The target is a recombinase family protein from Bacilli.

Target sequence: MKIGYARVSTGLQNLDLQEDSLKSEGCQKIFTDKISGAKSKRPGLKNAIDFAREGGTIVVWQLDRLGRNMQDLITIVNLLNDRGISFYSIQENITMDKSSSTGQLMFHLFAAFAE

Starting minibinder: DEDDELMRKFRSLLKQFEAHVQRRERGGRKLSPKEEKEYKKILEELKKMFSNPKTRDIVFRAFWQMQAEEAARRAEEERRRREEQ

Predicted starting complex, target first:
Amino acid sequence: MKIGYARVSTGLQNLDLQEDSLKSEGCQKIFTDKISGAKSKRPGLKNAIDFAREGGTIVVWQLDRLGRNMQDLITIVNLLNDRGISFYSIQENITMDKSSSTGQLMFHLFAAFAE
Amino acid sequence: DEDDELMRKFRSLLKQFEAHVQRRERGGRKLSPKEEKEYKKILEELKKMFSNPKTRDIVFRAFWQMQAEEAARRAEEERRRREEQ
């Protein structure tokens, strides 16, 4: 099950682009945050993760929509791993999932980063 | 060039990281003081690569290549199995 996540700052013009890309990937449910800055809470992302359940995939247009900086990315990747949720970033064509040895190794690495 | 060297360094560090993880899991959690120091150094180098905007893009490209290589190996193994049937 693919769950889309979109994030825009104020100015909103590229939200349609992100939503169109997420729909093309097969995401029938898309959660959105309209915020900027590294310290802002992301209730849309929280809701997407809660909705996805184990075995689901969070899909973003670009990796920086998932994590705004390295610490943010470490935190979110580890939360996804703890919940058994994969992610896919469309623009970079990056998949991190537990079904591949490369993905498992990367999840291991991000867990070590958090230590 | 410099990008290729960085990709090779990333792959080498990642293999060393994987080896330390496997040693820890198979032999319990007793790494020697020397092995712990090596592990922490490897981890710091990898974290720096992901944290620096210039090197981050290059290491994610290396990760993408590793994913493509794994997929190609799986596809070739599946093709050989079909030929054996």
């Amino acid at each position: 099950m693919k769950i889309g996540y979109a994030r825009v700052s104020t100015g909103l013009q590229n939200l349609d682009l992100q939503e169109d890309s997420l729909k093309s990937e097969g995401c029938q449910k898309i959660f959105t945050d309209k915020i900027s800055g590294a310290k802002s809470k992301r209730p849309g992302l929280k809701n997407a993760i809660d909705f996805a359940r184990e075995g689901g995939t969070i899909v973003v247009w670009q990796l920086d929509r998932l994590g705004r900086n390295m610490q943010d990315l470490i935190t979110i990747v580890n939360l996804l791993n703890d919940r058994g949720i994969s992610f896919y970033s469309i623009q970079e064509n990056i998949t991190m999932d537990k079904s591949s040895s490369t993905g498992q190794l990367m999840f291991h690495l991000f867990a070590a980063f958090a230590e | 060039d410099e990008d290729d060297e960085l990709m090779r360094k990333f792959r080498s560090l990642l293999k060393q990281f994987e080896a330390h993880v496997q040693r820890r899991e198979r032999g319990g959690r007793k790494l020697s003081p020397k092995e712990e120091k090596e592990y922490k150094k490897i981890l710091e180098e990898l974290k720096k690569m992901f944290s620096n905007p210039k090197t981050r893009d290059i290491v994610f490209r290396a990760f993408w290549q590793m994913q493509a290589e794994e997929a190609a190996r799986r596809a070739e193994e599946e093709r050989r199995r079909r030929e054996e049937q």

Every structure and binding effect described here is a computational prediction, not a measurement.

The first variant carries K47R, K54R and F63Y. Binder Lys47 holds the target's Phe113, Lys54 has no lasting contact, and Phe63 rests against target Ile94, Met96, Thr102 and Met106. Predicted engagement with the target intensifies, and this variant becomes the parent, the design on which further mutations are made. Tyr63 adds a hydrogen bond to the target's Thr95 backbone, and Arg47 adds one to its Gln71. Tyrosine plausibly suits a greasy patch edged by exposed backbone, though its contribution is not isolated.

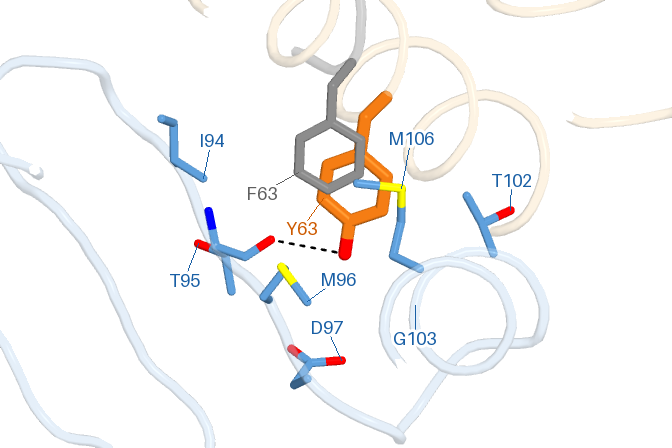
F63Y beside target Thr95, Met96 and Met106, with the old side chain gray, the new one orange and target residues blue. The close-ups each come from a single predicted structure, whose polar contacts are dashed; the discussion ignores those that don't recur across predictions.

Next come R24D, L43E and R56I. Binder Arg24 makes no steady contact, Leu43 covers target Ala112 and Phe113, and Arg56 touches target Leu63. In the model, this variant may well bind far less tightly than the parent, which stays. Ile56 shifts to target Met70, and Glu43 keeps the leucine's neighbors. Pressing a carboxylate against nonpolar side chains is a likely cost, since it gives up water without gaining a partner.

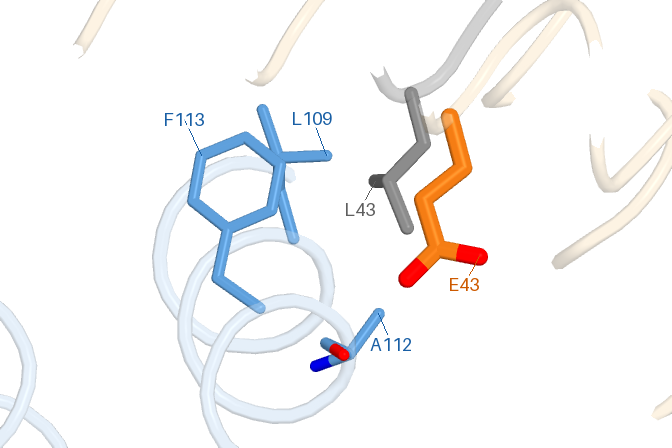
L43E with target Leu109, Ala112 and Phe113.

Y63T and W64N replace the tyrosine bonded to target Thr95 and a tryptophan that grazes target Asn93. The computed binding verdict is neutral, and the parent is kept. Thr63 retains only target Met106, but Asn64 bonds to the backbone of target Asn93 and Thr95, while binder Phe60 spreads onto target Met96, Met106 and Phe110. These gains may offset the missing ring.

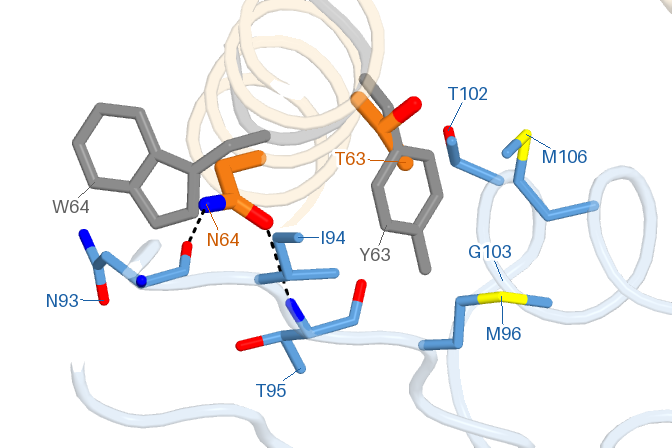
Y63T and W64N near target Asn93, Thr95 and Met106.

F17A, F50V and Y63R alter an aromatic residue on each binder helix. Phe17 lies on target Leu105, His108, Leu109 and Ala112; Phe50 on target Met70, Met106, Leu109, Phe110 and Phe113; and Tyr63 beside target Met96. For this pairing with the target, the prediction is strongly unfavorable, so the parent stands. The variant cannot be placed reliably, leaving its contacts unknown. Shrinking two rings and charging a third position probably strips away too much hydrophobic surface.

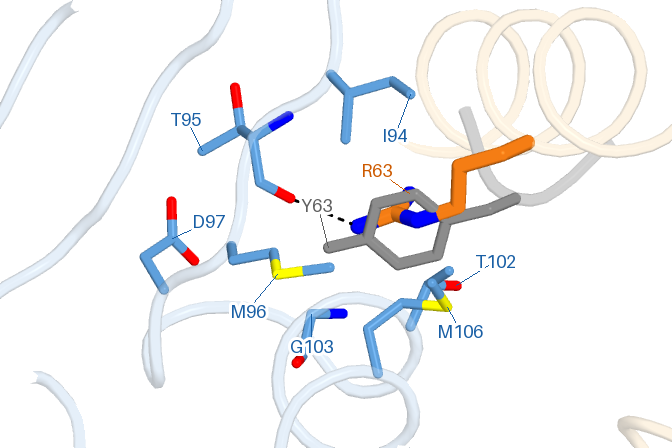
Y63R among target Met96, Thr102 and Met106.

Q67S and E70S shorten two side chains on the binder's third helix. Gln67 bonds to target Ser100, and Glu70 to both backbone and side chains of target Ser101 and Thr102. Judged against the parent, the pair confers diminished predicted binding and is dropped. Both serines only brush the target. They seem too short to reach the start of this target helix, where a carboxylate can accept hydrogen bonds from free backbone amides.

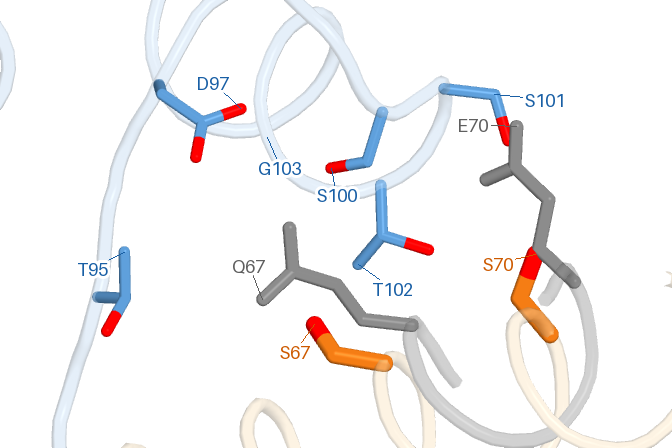
Q67S and E70S opposite target Ser100, Ser101 and Thr102.

Y39K, S51I and M66V are evaluated together. Binder Tyr39 skims target Ala112 and Glu115, Ser51 skims target Met70, and Met66 leans on target Thr102. The result is expected to be a looser binder than the parent, which remains. Lys39 finds no stable partner, Ile51 settles on target Met70, and Val66 still meets target Thr102. Binder Arg47 and Tyr63 lose target Gln71 and Gly103 respectively, but such small shifts do not clearly explain the decline.

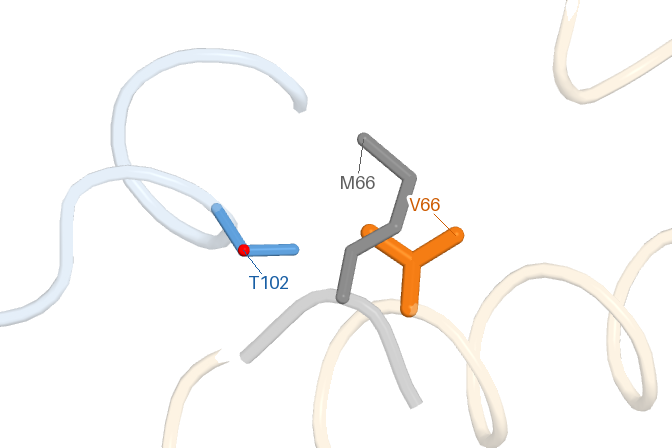
M66V next to target Thr102.

In the variant with E25R, R47E and R56W, the outgoing Glu25 lightly touches target His108, Arg47 bonds to target Gln71 and the Phe113 backbone, and Arg56 meets target Leu63. Modelled engagement fades, and the parent is unchanged. Arg25 gains a bond to target His108, but Glu47 loses the arginine's hydrogen bonds and Trp56 only grazes target Leu73. Glutamate cannot donate hydrogen bonds as arginine does, which may account for part of the loss.

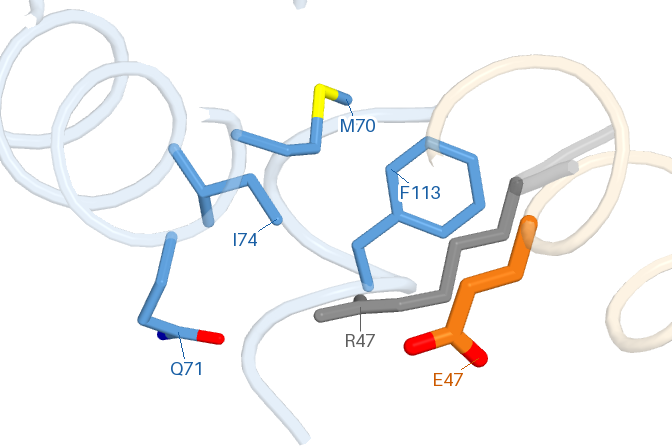
R47E facing target Gln71 and Phe113.

L14V, E18W and R47Y change two binder residues lying on target Leu105, along with that same arginine. Taken as a whole, the variant is predicted to bind about as tightly as the parent and is not adopted. Val14 keeps target Leu105, Trp18 covers it and His108, and Tyr47 lies against target Met70 and Phe113. Added nonpolar contact may balance the lost hydrogen bonds.

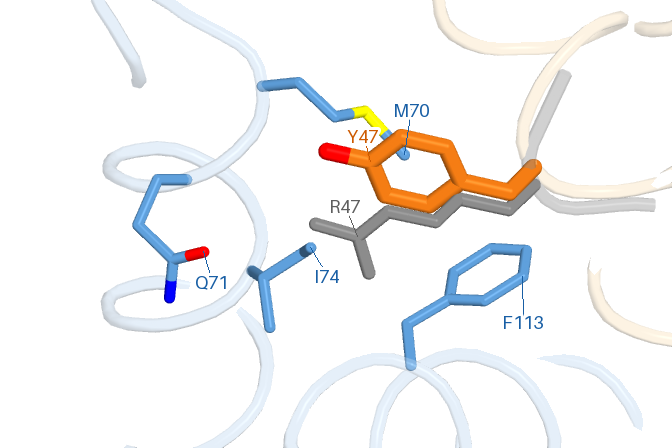
R47Y with target Met70, Gln71 and Phe113.

L43F, F50V and F60V follow. Binder Leu43 and Phe50 share the target's Phe113, while Phe60 sits on its Leu63 and Ile94. The computed verdict on binding is very unfavorable, and the parent is retained. No dependable arrangement of the complex emerges. All three replacements are hydrophobic, so shape probably matters: valines may leave cavities, and a ring at 43 may crowd its neighbors.

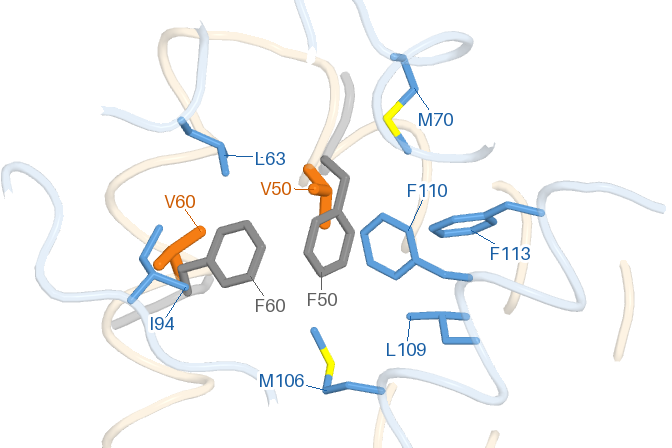
F50V and F60V, laid onto the parent's pose, near target Leu63, Ile94, Phe110 and Phe113.

L14F and Q67Y introduce rings where binder Leu14 touches target Leu105 and Gln67 meets target Ser100 and Thr102. The predicted effect on binding is favorable, making this the new parent. Phe14 extends across target Leu105, Met106 and Leu109. Tyr67 bonds to target Asp97 and Ser99 while lying along Ser100 and Thr102. Either ring could help by covering more surface. The bond from binder Arg47 to target Gln71 disappears, suggesting it is dispensable.

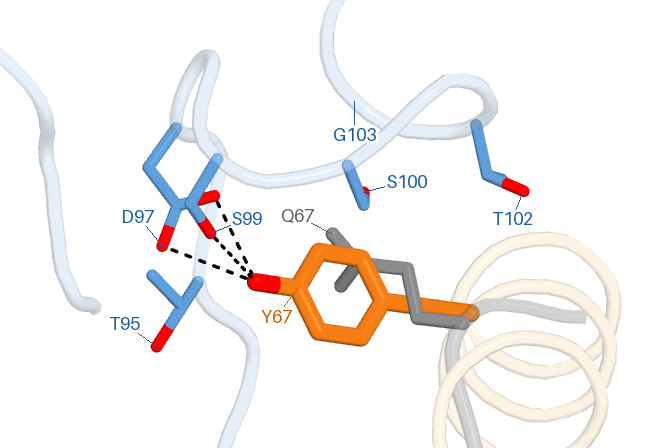
Q67Y alongside target Asp97, Ser99, Ser100 and Thr102.

L43F and E70K replace the leucine on target Ala112 and Phe113 and the glutamate bonded to target Ser101 and Thr102. Relative to the parent, they confer greatly diminished binding in the prediction and are discarded. The model gives no trustworthy placement. Lysine cannot accept the hydrogen bonds that glutamate does, but L43F has now appeared in two severe losses, so either mutation could be responsible.

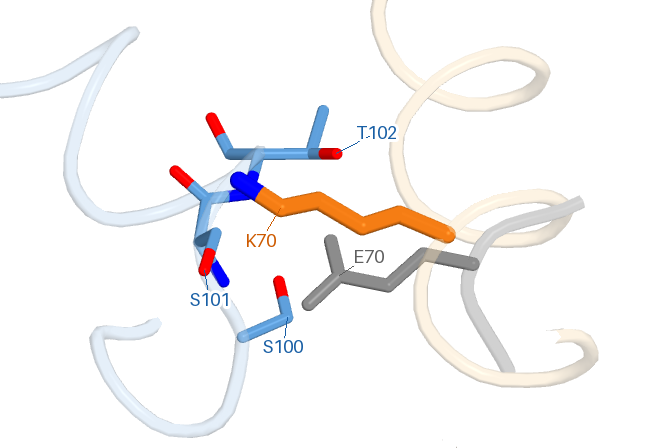
E70K, overlaid on the parent's pose, by target Ser100, Ser101 and Thr102.

Under evaluation next are F10L, Y63R and M66E. Binder Phe10 and Met66 just reach target Met106 and Thr102 respectively, whereas Tyr63 nestles among target Met96, Thr102, Gly103 and Met106. The product is modelled as a much looser binder than the parent, which stays. Again its position on the target is uncertain. Both variants containing Y63R fare badly, consistent with a largely nonpolar site resisting a buried charge, although neither tests it alone.

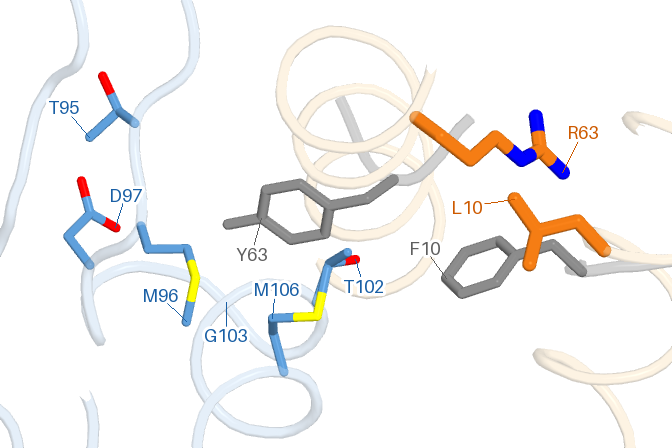
Y63R and F10L, superposed on the parent's pose, with target Met96, Thr102 and Met106.

S51D, W64R and E84H come together. Binder Ser51 grazes target Met70, Trp64 now rests on target Ile94 and Thr95, and Glu84 has no regular partner. Engagement likely intensifies, according to the prediction, and the variant takes over as parent. Arg64 bonds to the backbone of target Glu92 and lies against Asn93, while Asp51 and His84 add no contacts. Binder Asp57 also no longer sits close to target Glu92, so relief of repulsion between like charges may contribute.

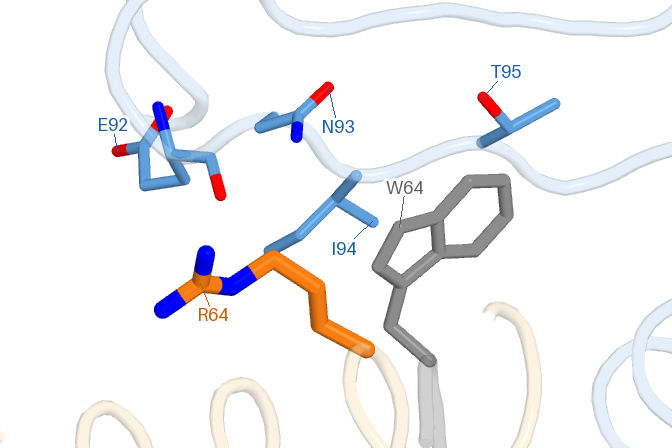
W64R beside target Glu92, Asn93, Ile94 and Thr95.

F14V, R64Y and R74L remove the ring spanning target Leu105, Met106 and Leu109, and the arginines bonded to the backbone of target Glu92 and Ser99. As computed, this variant may well bind less tightly than the parent, and it is set aside. Val14 reaches only target Leu105, Tyr64 bonds to target Asn93 instead, and Leu74 loses touch. Reduced hydrophobic coverage and lost backbone bonds are both plausible causes.

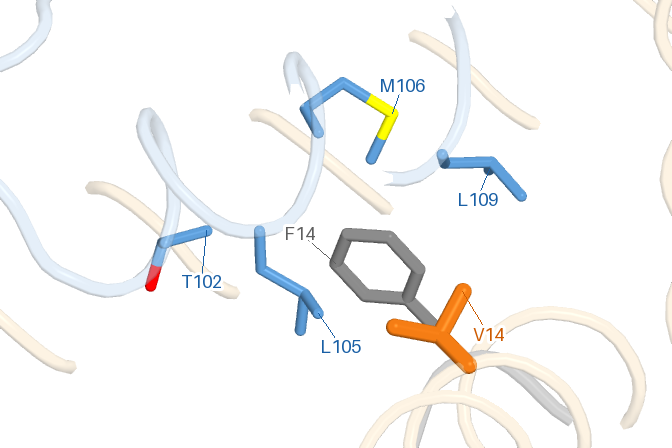
F14V over target Leu105, Met106 and Leu109.

F17L, L46V and R47Y all face one target helix, where binder Phe17 covers the stretch from Leu105 to Ala112, Leu46 touches Leu109 and Phe113, and Arg47 holds Phe113. The predicted verdict is sharply unfavorable, leaving the parent in place. Leu17 gives up target His108 and Ala112, Val46 keeps its partners, and Tyr47 trades a backbone bond for target Met70. Binder Phe14 and Leu43 also lose contacts. Since R47Y appeared earlier in a neutral variant, the smaller side chains at 17 and 46 are the likelier causes.

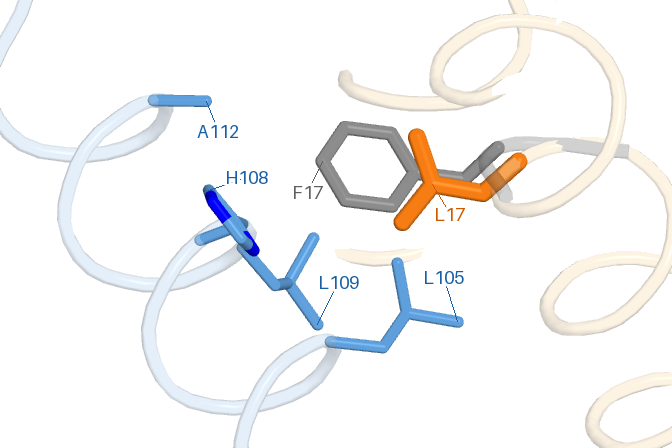
F17L against target Leu105, His108, Leu109 and Ala112.

With K37A, R47K and F60W, the outgoing Lys37 has no steady partner, Arg47 holds target Phe113, and Phe60 contacts target Leu63, Leu73, Ile94 and Met106. The expected effect on binding is essentially none, so the parent continues. Lys47 lies on target Ile74 and Phe113, and Trp60 exchanges target Leu73 and Met106 for Met96 and Phe110. This hydrophobic pocket apparently accommodates a larger ring without evident benefit.

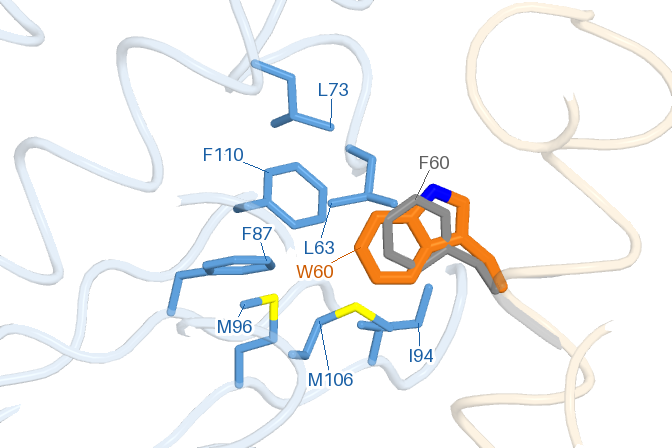
F60W amid target Leu63, Ile94, Met96 and Phe110.

E18M, Y67Q and R74S change the glutamate on target Leu105, the tyrosine bonded to target Asp97, and the arginine bonded to target Ser99. Compared with the parent, they confer weaker predicted binding and are not kept. Met18 preserves its contact. Gln67 bonds to the target's Thr95 backbone but leaves Asp97 and Ser100, and Ser74 makes no lasting contact. A reduced hold on this target loop is the probable explanation.

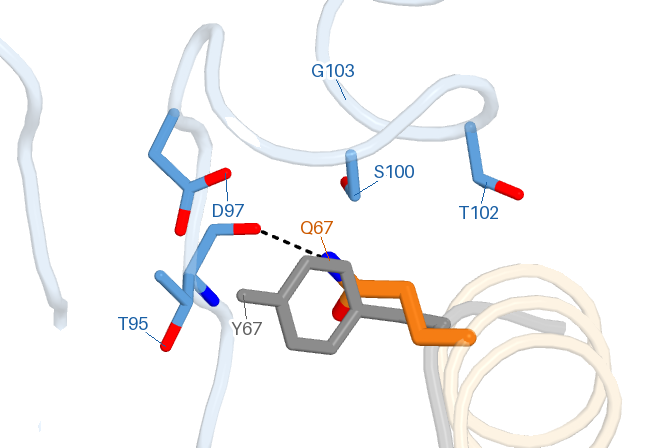
Y67Q near target Thr95, Asp97, Ser100 and Thr102.

The best design overall carries L14F, K47R, S51D, K54R, F63Y, W64R, Q67Y and E84H. It is predicted to bind far better than the starting design, with a confidently modelled interface.

Final sequence: DEDDELMRKFRSLFKQFEAHVQRRERGGRKLSPKEEKEYKKILEELRKMFDNPRTRDIVFRAYRQMYAEEAARRAEEERRRREHQ

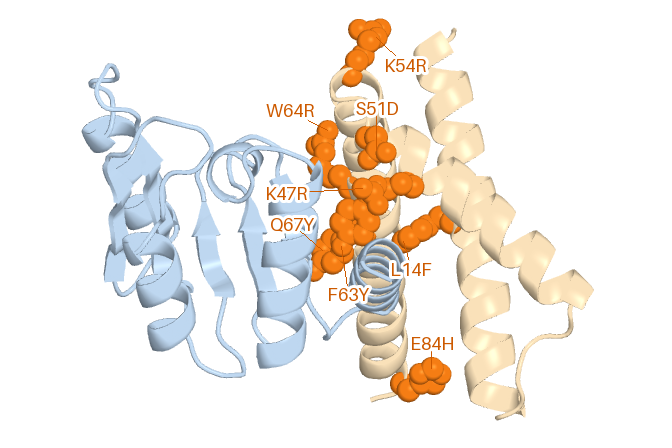
The final complex, with the target pale blue, the binder pale orange and side chains that differ from the start as orange spheres.

The predictions favor a binder that covers the target's hydrophobic helical face, from Leu105 to Phe113, with large nonpolar side chains: phenylalanines at binder positions 14, 17 and 50, leucines at 43 and 46, and an aromatic ring at 60 toward target Leu63 and Ile94. Along the target's Glu92 to Thr102, they favor long side chains that form hydrogen bonds, often to backbone: binder Tyr63, Arg64, Tyr67, Glu70 and Arg74. Binder position 47 seems more permissive, with arginine, lysine and tyrosine each appearing in a variant that holds its ground.

The predictions disfavor variants that shrink the central hydrophobic residues, put glutamate or phenylalanine at 43, place arginine at 63 or glutamate at 47, shorten 67, 70 or 74, or reverse the charge at 70. Because every variant combines mutations, each of these preferences is an inference from how groups of changes fare.